# Side-chain swaps in a minibinder against a DUF4286 family protein

A site built from β-strands, a neighbouring helix and the loops around them poses a mixed chemical problem: a binder has to accommodate backbone hydrogen-bonding groups, exposed hydrophobic side chains and charges of both signs. Here that site belonged to a DUF4286 family protein from unclassified Flavobacteriales, and its partner was a 91-residue minibinder.

Target sequence: MIIYNVTVTLNENIHSRWVEWIRHEHIPEVLSTRLFKKAVLSRIISDKELTYAIAYYAENSSKLESYKKNYSNQLRQKSFEKFGDSALSFRTELEFIDEFVI

Starting binder sequence: GLSNLKMDMDIRQFVEAIFKGREGFERAFRLFKPVAKQHGYDFDGEEDIEEALEALEELFNSQLDDSDSFSKKQKKKAKKKFKKYSKQLLQ

All structures and binding effects described here were predicted by computation, and none was measured. Each design was made from, and compared with, the parent sequence, meaning the best binder found up to that point. All swaps were in the binder.

## p.Asp8Arg + p.Arg12Tyr

The predicted effect was neutral, and the starting binder remained the parent sequence. In the binder's N-terminal loop, Arg8 kept the backbone hydrogen bond to target Arg91 but brought a like charge near it and lost the salt bridge to target Arg76. In binder helix 1, Tyr12 still lay against target Phe80, without arginine's hydrogen bond to target Gln77. New hydrogen bonds from binder Met9 and Gln13 may have compensated.

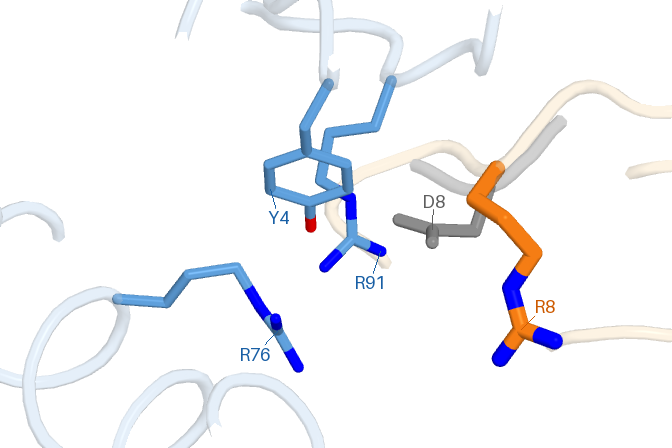
Close-up of p.Asp8Arg, with the old side chain in gray, the new one in orange, and target Tyr4, Arg76 and Arg91 in blue. Dashes in these pictures mark polar contacts in a single prediction; the description keeps to bonds found in a majority of the models.

## p.Asp10Arg + p.Glu16Ala

Predicted affinity fell sharply, and no reliable binding mode emerged. Binder loop residue Asp10 had formed salt bridges with target Arg76 and Arg91, while Glu16, in binder helix 1, had rested on target Phe80 and Asp85. Repulsion between arginines was a plausible cause, although the swaps were not separated.

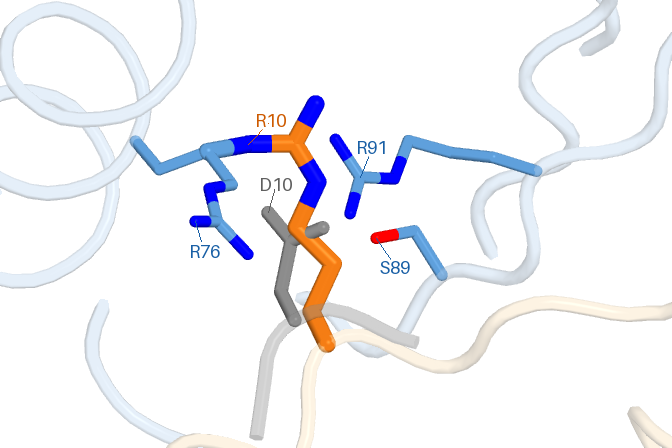
The p.Asp10Arg swap beside target Arg76, Ser89 and Arg91.

## p.Arg12Leu + p.Gln13Phe

This design ranked far worse and could not be placed on the target with confidence. In binder helix 1, Arg12 had hydrogen-bonded to target Gln77, and Gln13 to the backbone of target Ala87 and Ser89. Neither hydrophobic replacement could form such bonds, but whether polarity or shape mattered more remained unclear.

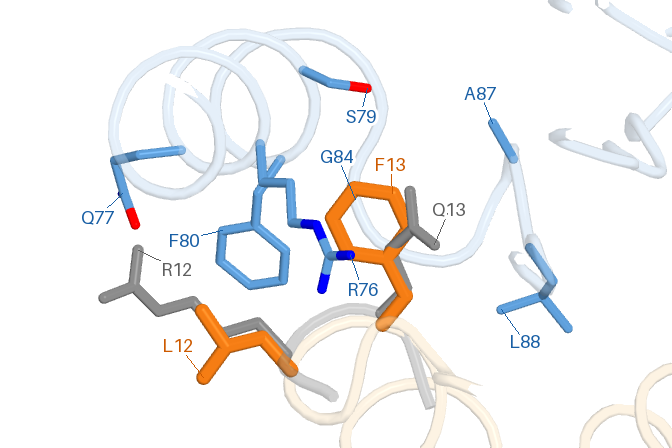
The p.Arg12Leu + p.Gln13Phe swaps among target Gln77, Phe80, Ala87 and Leu88.

## p.Ala17Arg

The predicted effect was strongly negative. Ala17, in binder helix 1, had sat against target Asp85. Arginine added hydrogen bonds to target Asn11 and the Asp85 backbone and reached target Leu88, yet binder Asp10 and Phe14 lost their packing against target Ser89. The long side chain may have gained its contacts at the expense of the surrounding fit.

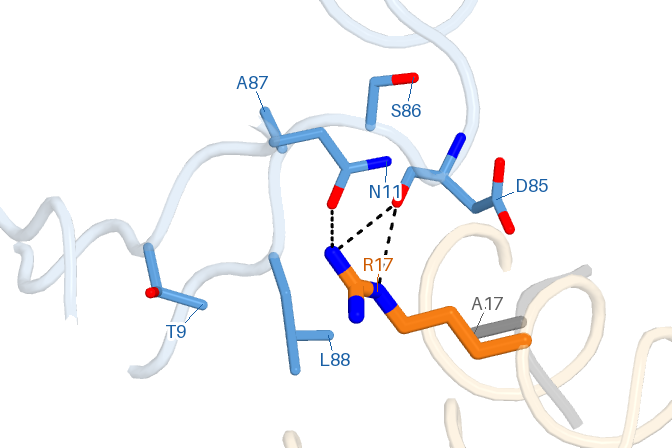
Target Asn11, Asp85 and Leu88 around p.Ala17Arg.

## p.Asp8His + p.Gly24Leu

Predicted affinity fell steeply, leaving no trustworthy model of the complex. Histidine removed the charge that had paired binder Asp8 with target Arg76. Gly24, in binder helix 2, had only grazed target Leu88, and leucine may have lacked room there. Neither swap could be blamed alone.

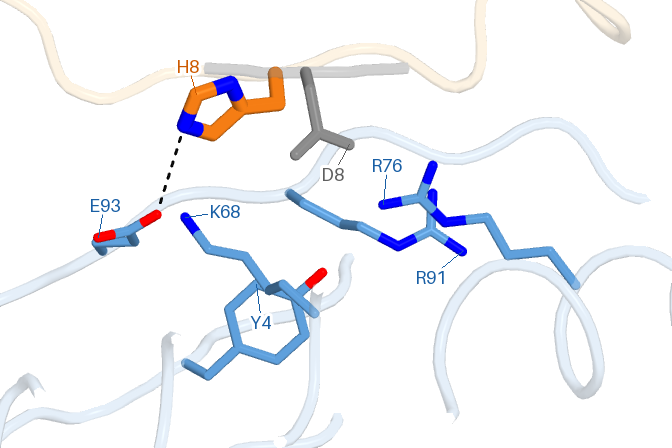
The p.Asp8His swap with target Tyr4, Arg76 and Arg91.

## p.Met9Gln + p.Glu16Asp

The pair ranked far worse, and its binding mode was uncertain. Binder loop residue Met9 had covered part of target Phe90, a role less suited to polar glutamine. Aspartate shortened binder residue 16 while keeping the negative charge that had lain near target Asp85. Either change could have contributed.

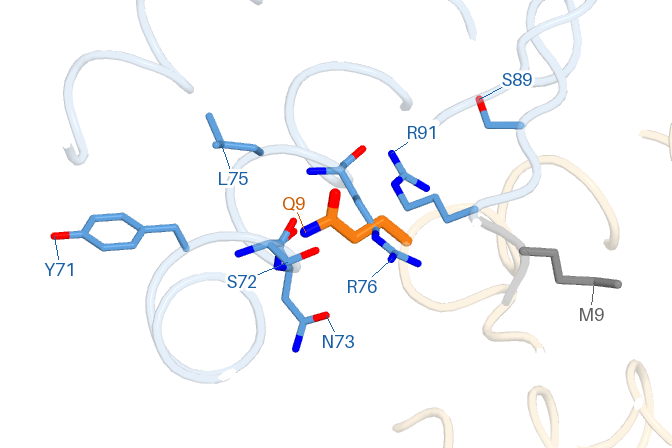
The p.Met9Gln variant laid onto the parent sequence's pose, near target Arg76, Ser89 and Arg91.

## p.Asp8Glu

Predicted affinity rose, and this design became the parent sequence. Binder Glu8 kept the salt bridge to target Arg76 and the backbone bond to target Arg91, adding packing against Arg91 and a hydrogen bond to target Tyr4. Binder Gln13 gained contacts with target Ala87 and Ser89, although binder Met9 lost its bond to Arg76. Greater reach with unchanged charge probably helped.

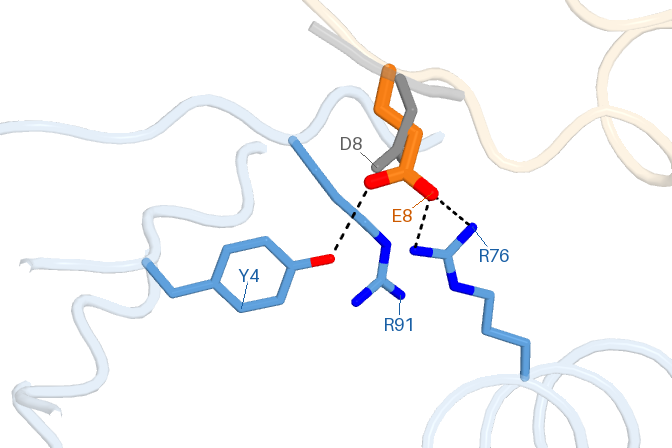
Target Tyr4, Arg76 and Arg91 around p.Asp8Glu.

## p.Arg12Phe + p.Gln13Met

These swaps had a large negative predicted effect. Binder Phe12 stayed on target Phe80 without bonding to target Gln77, and binder Met13 exchanged glutamine's hydrogen bonds for packing against target Ser79 and Phe80. Binder Asp10 also lost its backbone pairing with target Ser89, suggesting that the loop had loosened from the strand.

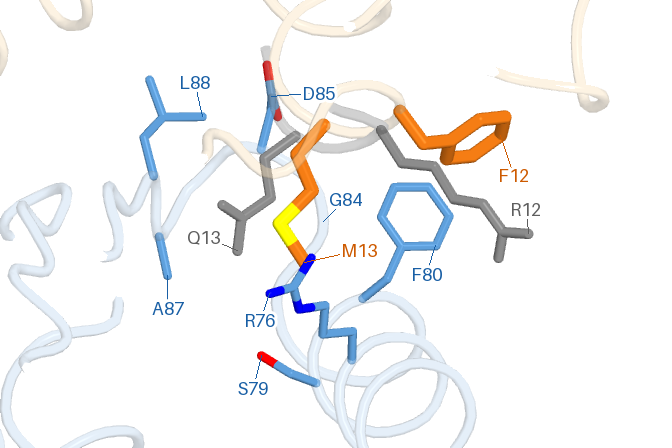
The p.Arg12Phe + p.Gln13Met swaps beside target Ser79, Phe80 and Ala87.

## p.Gln13Glu

The design ranked about the same and was not kept. Binder Glu13 gave up the hydrogen bonds to target Ala87 and Ser89 and settled against target Phe80, Gly84 and Asp85. Binder Glu8 gained a salt bridge to target Lys68 but approached the like charge of target Glu93. The glutamine's bonds thus appeared dispensable in this setting.

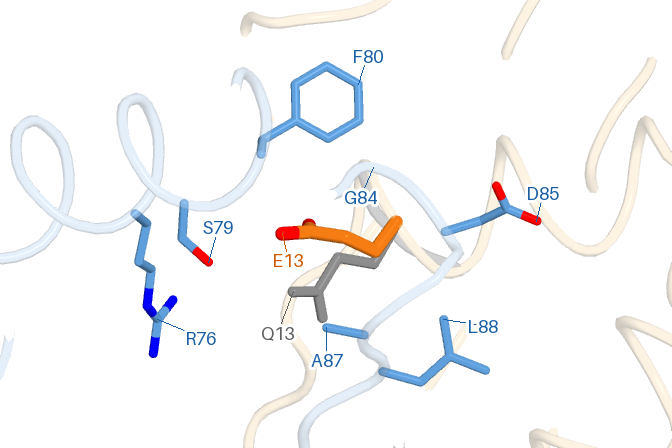
The p.Gln13Glu swap with target Phe80, Gly84, Asp85 and Ala87.

## p.Ala17Phe

Predicted affinity fell a long way, and no dependable complex was obtained. An aromatic ring replaced the binder methyl group that had fitted against target Asp85. Together with the arginine result, this suggested that the position had little room for a large side chain, whether charged or hydrophobic.

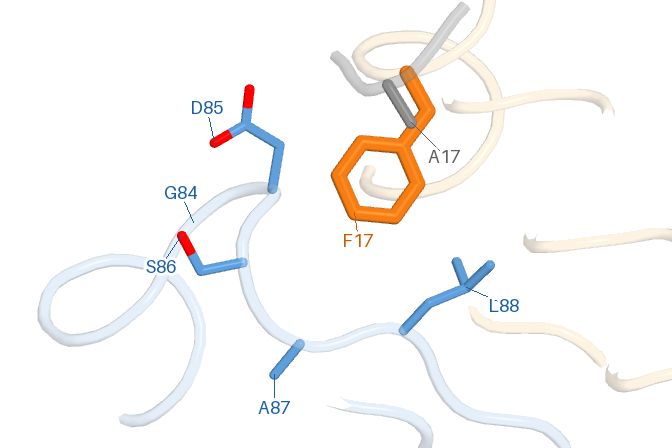
Target Asp85, Ser86 and Leu88 around p.Ala17Phe.

## p.Phe32His

This swap ranked far worse. Phe32, in binder helix 2, had packed against target Phe90, which the smaller, more polar histidine scarcely reached. Binder Asp10 also lost its salt bridge to target Arg76, and new contacts from binder Leu5 and Gln38 did not make up the difference. Poorer hydrophobic cover of Phe90 was the likely cost.

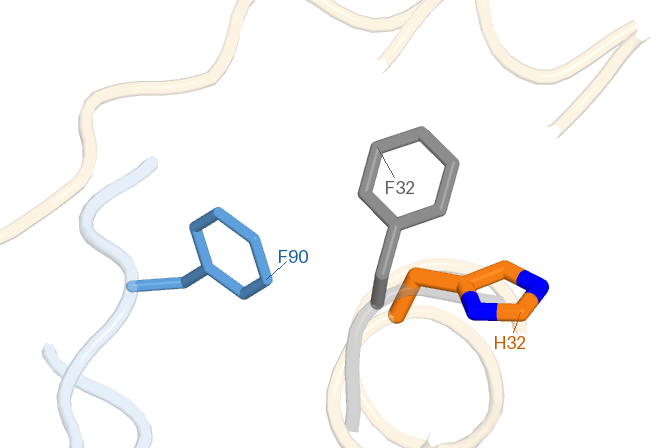
The p.Phe32His swap next to target Phe90.

## p.Glu16Ser + p.Phe19Leu

The predicted effect was positive, and both swaps entered the parent sequence. Binder Ser16 still touched target Phe80 and hydrogen-bonded to target Asp85, now without a like charge, and the backbone of binder Ala17 gained a bond to Asp85. Binder Glu8 lost its bond to target Tyr4. Relief of repulsion was a reasonable explanation, but binder residue 19, in helix 1, could have acted indirectly despite having no lasting target contact before or after.

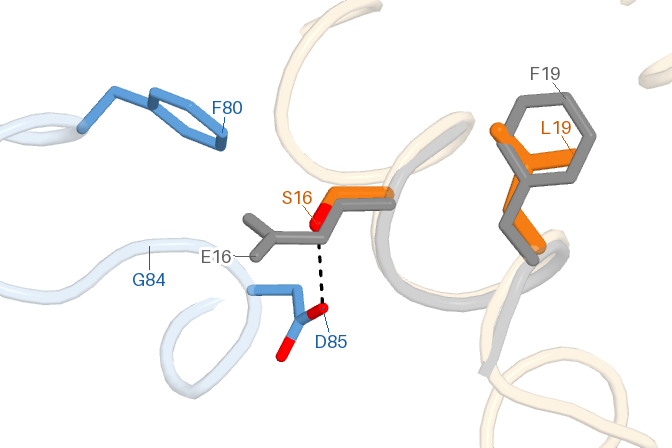
The p.Glu16Ser + p.Phe19Leu swaps with target Phe80, Gly84 and Asp85.

## p.Met9His + p.Val35Tyr

A large fall in predicted affinity followed. Binder His9 only brushed target Phe90, while Tyr35, in binder helix 2, stayed on Phe90 but traded valine's contact with target Thr7 for target Thr92. Binder Phe14 and Phe32 both came away from Phe90, so the swaps seemed to have disturbed the whole hydrophobic cluster.

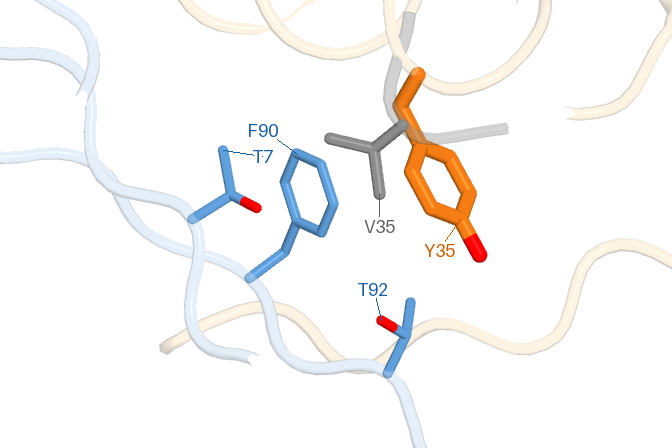
Target Thr7, Phe90 and Thr92 around p.Val35Tyr.

## p.Ser16Met + p.Leu56Val

The design ranked far worse than the parent sequence. Binder Met16 lay along target Phe80, Gly84 and Asp85, but the hydrogen bonds from binder residues 16 and 17 to Asp85 disappeared. In binder helix 3, Val56 lost leucine's marginal contact with target Phe90. Weaker polar pairing, a looser binder core or both may have been responsible.

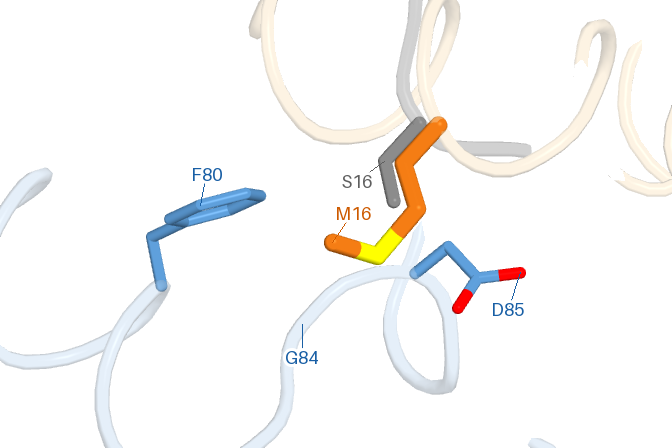
The p.Ser16Met swap beside target Phe80, Gly84 and Asp85.

## p.Arg12Tyr + p.Phe32Ile

Here the predicted effect was strongly negative. Binder Tyr12 preserved packing with target Phe80 and a hydrogen bond to target Gln77. Binder Ile32, however, no longer engaged target Phe90, and neither did binder Phe14. Since tyrosine had been tolerated in an earlier pair, losing the ring at position 32 was the likelier cause.

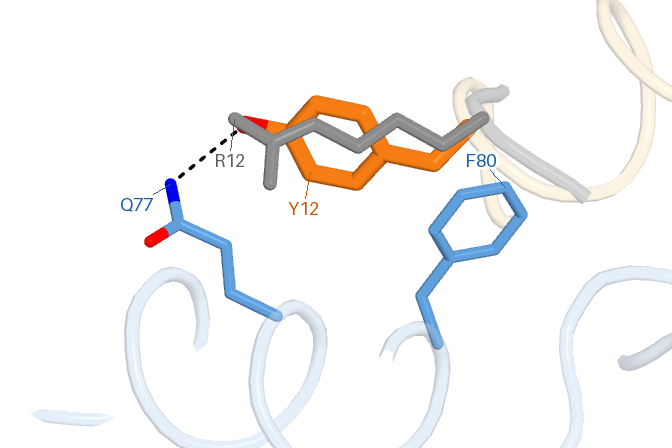
The p.Arg12Tyr swap with target Gln77 and Phe80.

## p.Glu8Asp + p.Pro34Ile

This design ranked better and became the parent sequence. Restored to aspartate, binder residue 8 kept its bonds to target Arg76 and Arg91. In binder helix 2, Ile34 reached target Glu49, where proline had made no stable contact. Binder Gln38 gained a hydrogen bond to target Thr7, while binder Asp10 lost its salt bridge to Arg91. Replacing proline may also have steadied the helix, though that swap was not tested alone.

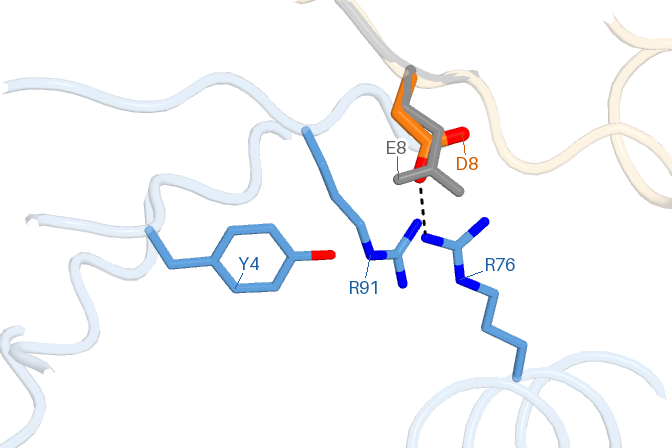
Target Tyr4, Arg76 and Arg91 around p.Glu8Asp.

## p.Gln13Glu in the Ile34 background

Predicted affinity was essentially unchanged, so glutamine stayed. Binder Glu13 retained hydrogen bonds to target Ser89 and packing with target Phe80 and Leu88. It lost the bond to the backbone of target Ala87, consistent with a carboxylate lacking the amide's donor. The restored salt bridge between binder Asp10 and target Arg91 may have offset this.

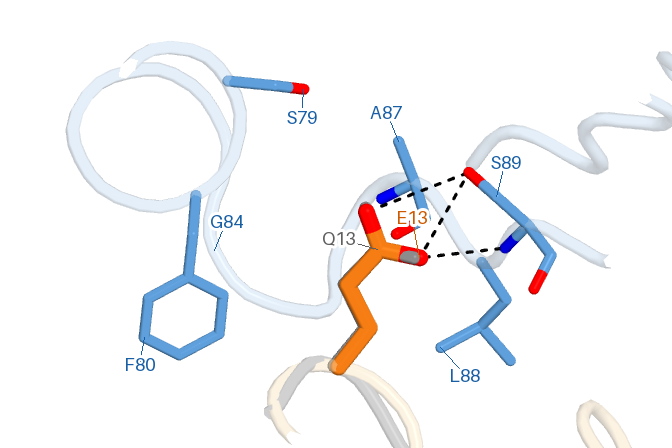
The p.Gln13Glu swap beside target Phe80, Ala87, Leu88 and Ser89.

## p.Gln13Glu + p.Ser69Glu

The pair ranked about level with the parent sequence and was not adopted. Binder Glu13 again held target Ser89 while releasing target Ala87, and binder Asp10 again paired with target Arg91. Binder loop residue 69 made no persistent target contact as either serine or glutamate.

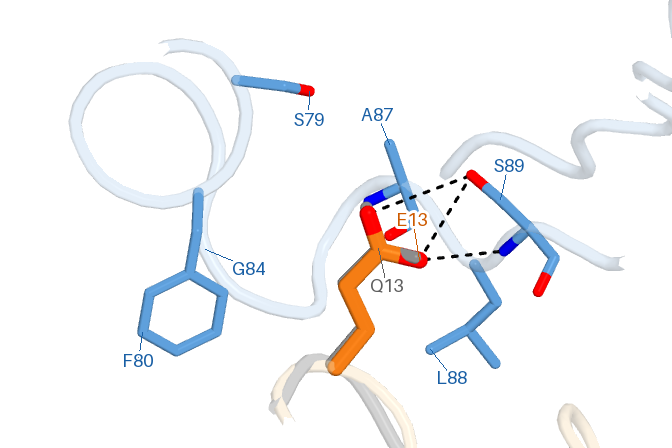
Target Phe80, Ala87, Leu88 and Ser89 around p.Gln13Glu.

## Net swaps: p.Glu16Ser + p.Phe19Leu + p.Pro34Ile

The best design overall came from p.Glu8Asp + p.Pro34Ile. It ranked far better than the starting binder, and its interface was predicted with confidence. Because position 8 had returned to aspartate, three swaps remained.

Final binder sequence: GLSNLKMDMDIRQFVSAILKGREGFERAFRLFKIVAKQHGYDFDGEEDIEEALEALEELFNSQLDDSDSFSKKQKKKAKKKFKKYSKQLLQ

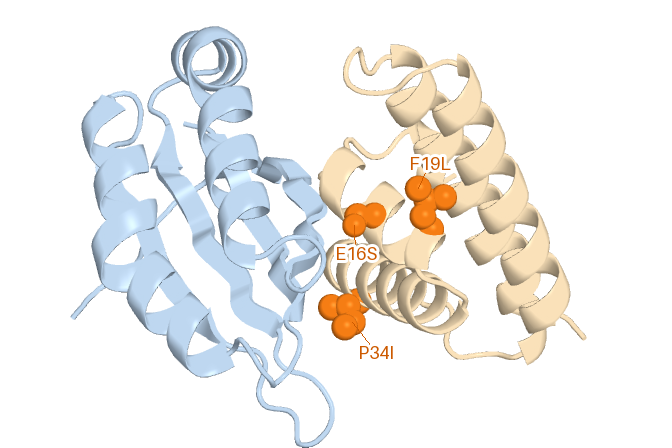
The whole final complex, with the target in pale blue, the binder in pale orange and the side chains that differ from the start as orange spheres.

## What the predictions favored

The predictions favored a hydrophobic enclosure for target Phe90, built from binder Met7, Met9, Phe14, Leu31, Phe32, Val35 and Leu59, with the clearest evidence for phenylalanine at position 32. Alongside it, the backbones of binder residues 8 and 10 paired with target Arg91 and Ser89, and either acidic side chain at binder position 8 matched target Arg76.

Near target Asp85, the favored binder had a small Ala17, a neutral hydrogen-bonding Ser16 and a complementary Lys20. Binder position 13 accepted glutamine or glutamate, and position 12 met target Phe80 with arginine or, in one pair, tyrosine. Isoleucine at binder position 34 accompanied an interface that extended to target Glu49.

The predictions argued against bulk at binder position 17 and against replacing binder Phe32. On the weaker evidence of paired swaps, they also disfavored arginine at binder position 10, polar residues at 9, hydrophobic residues at 13, methionine at 16 and larger side chains at 24 or 35.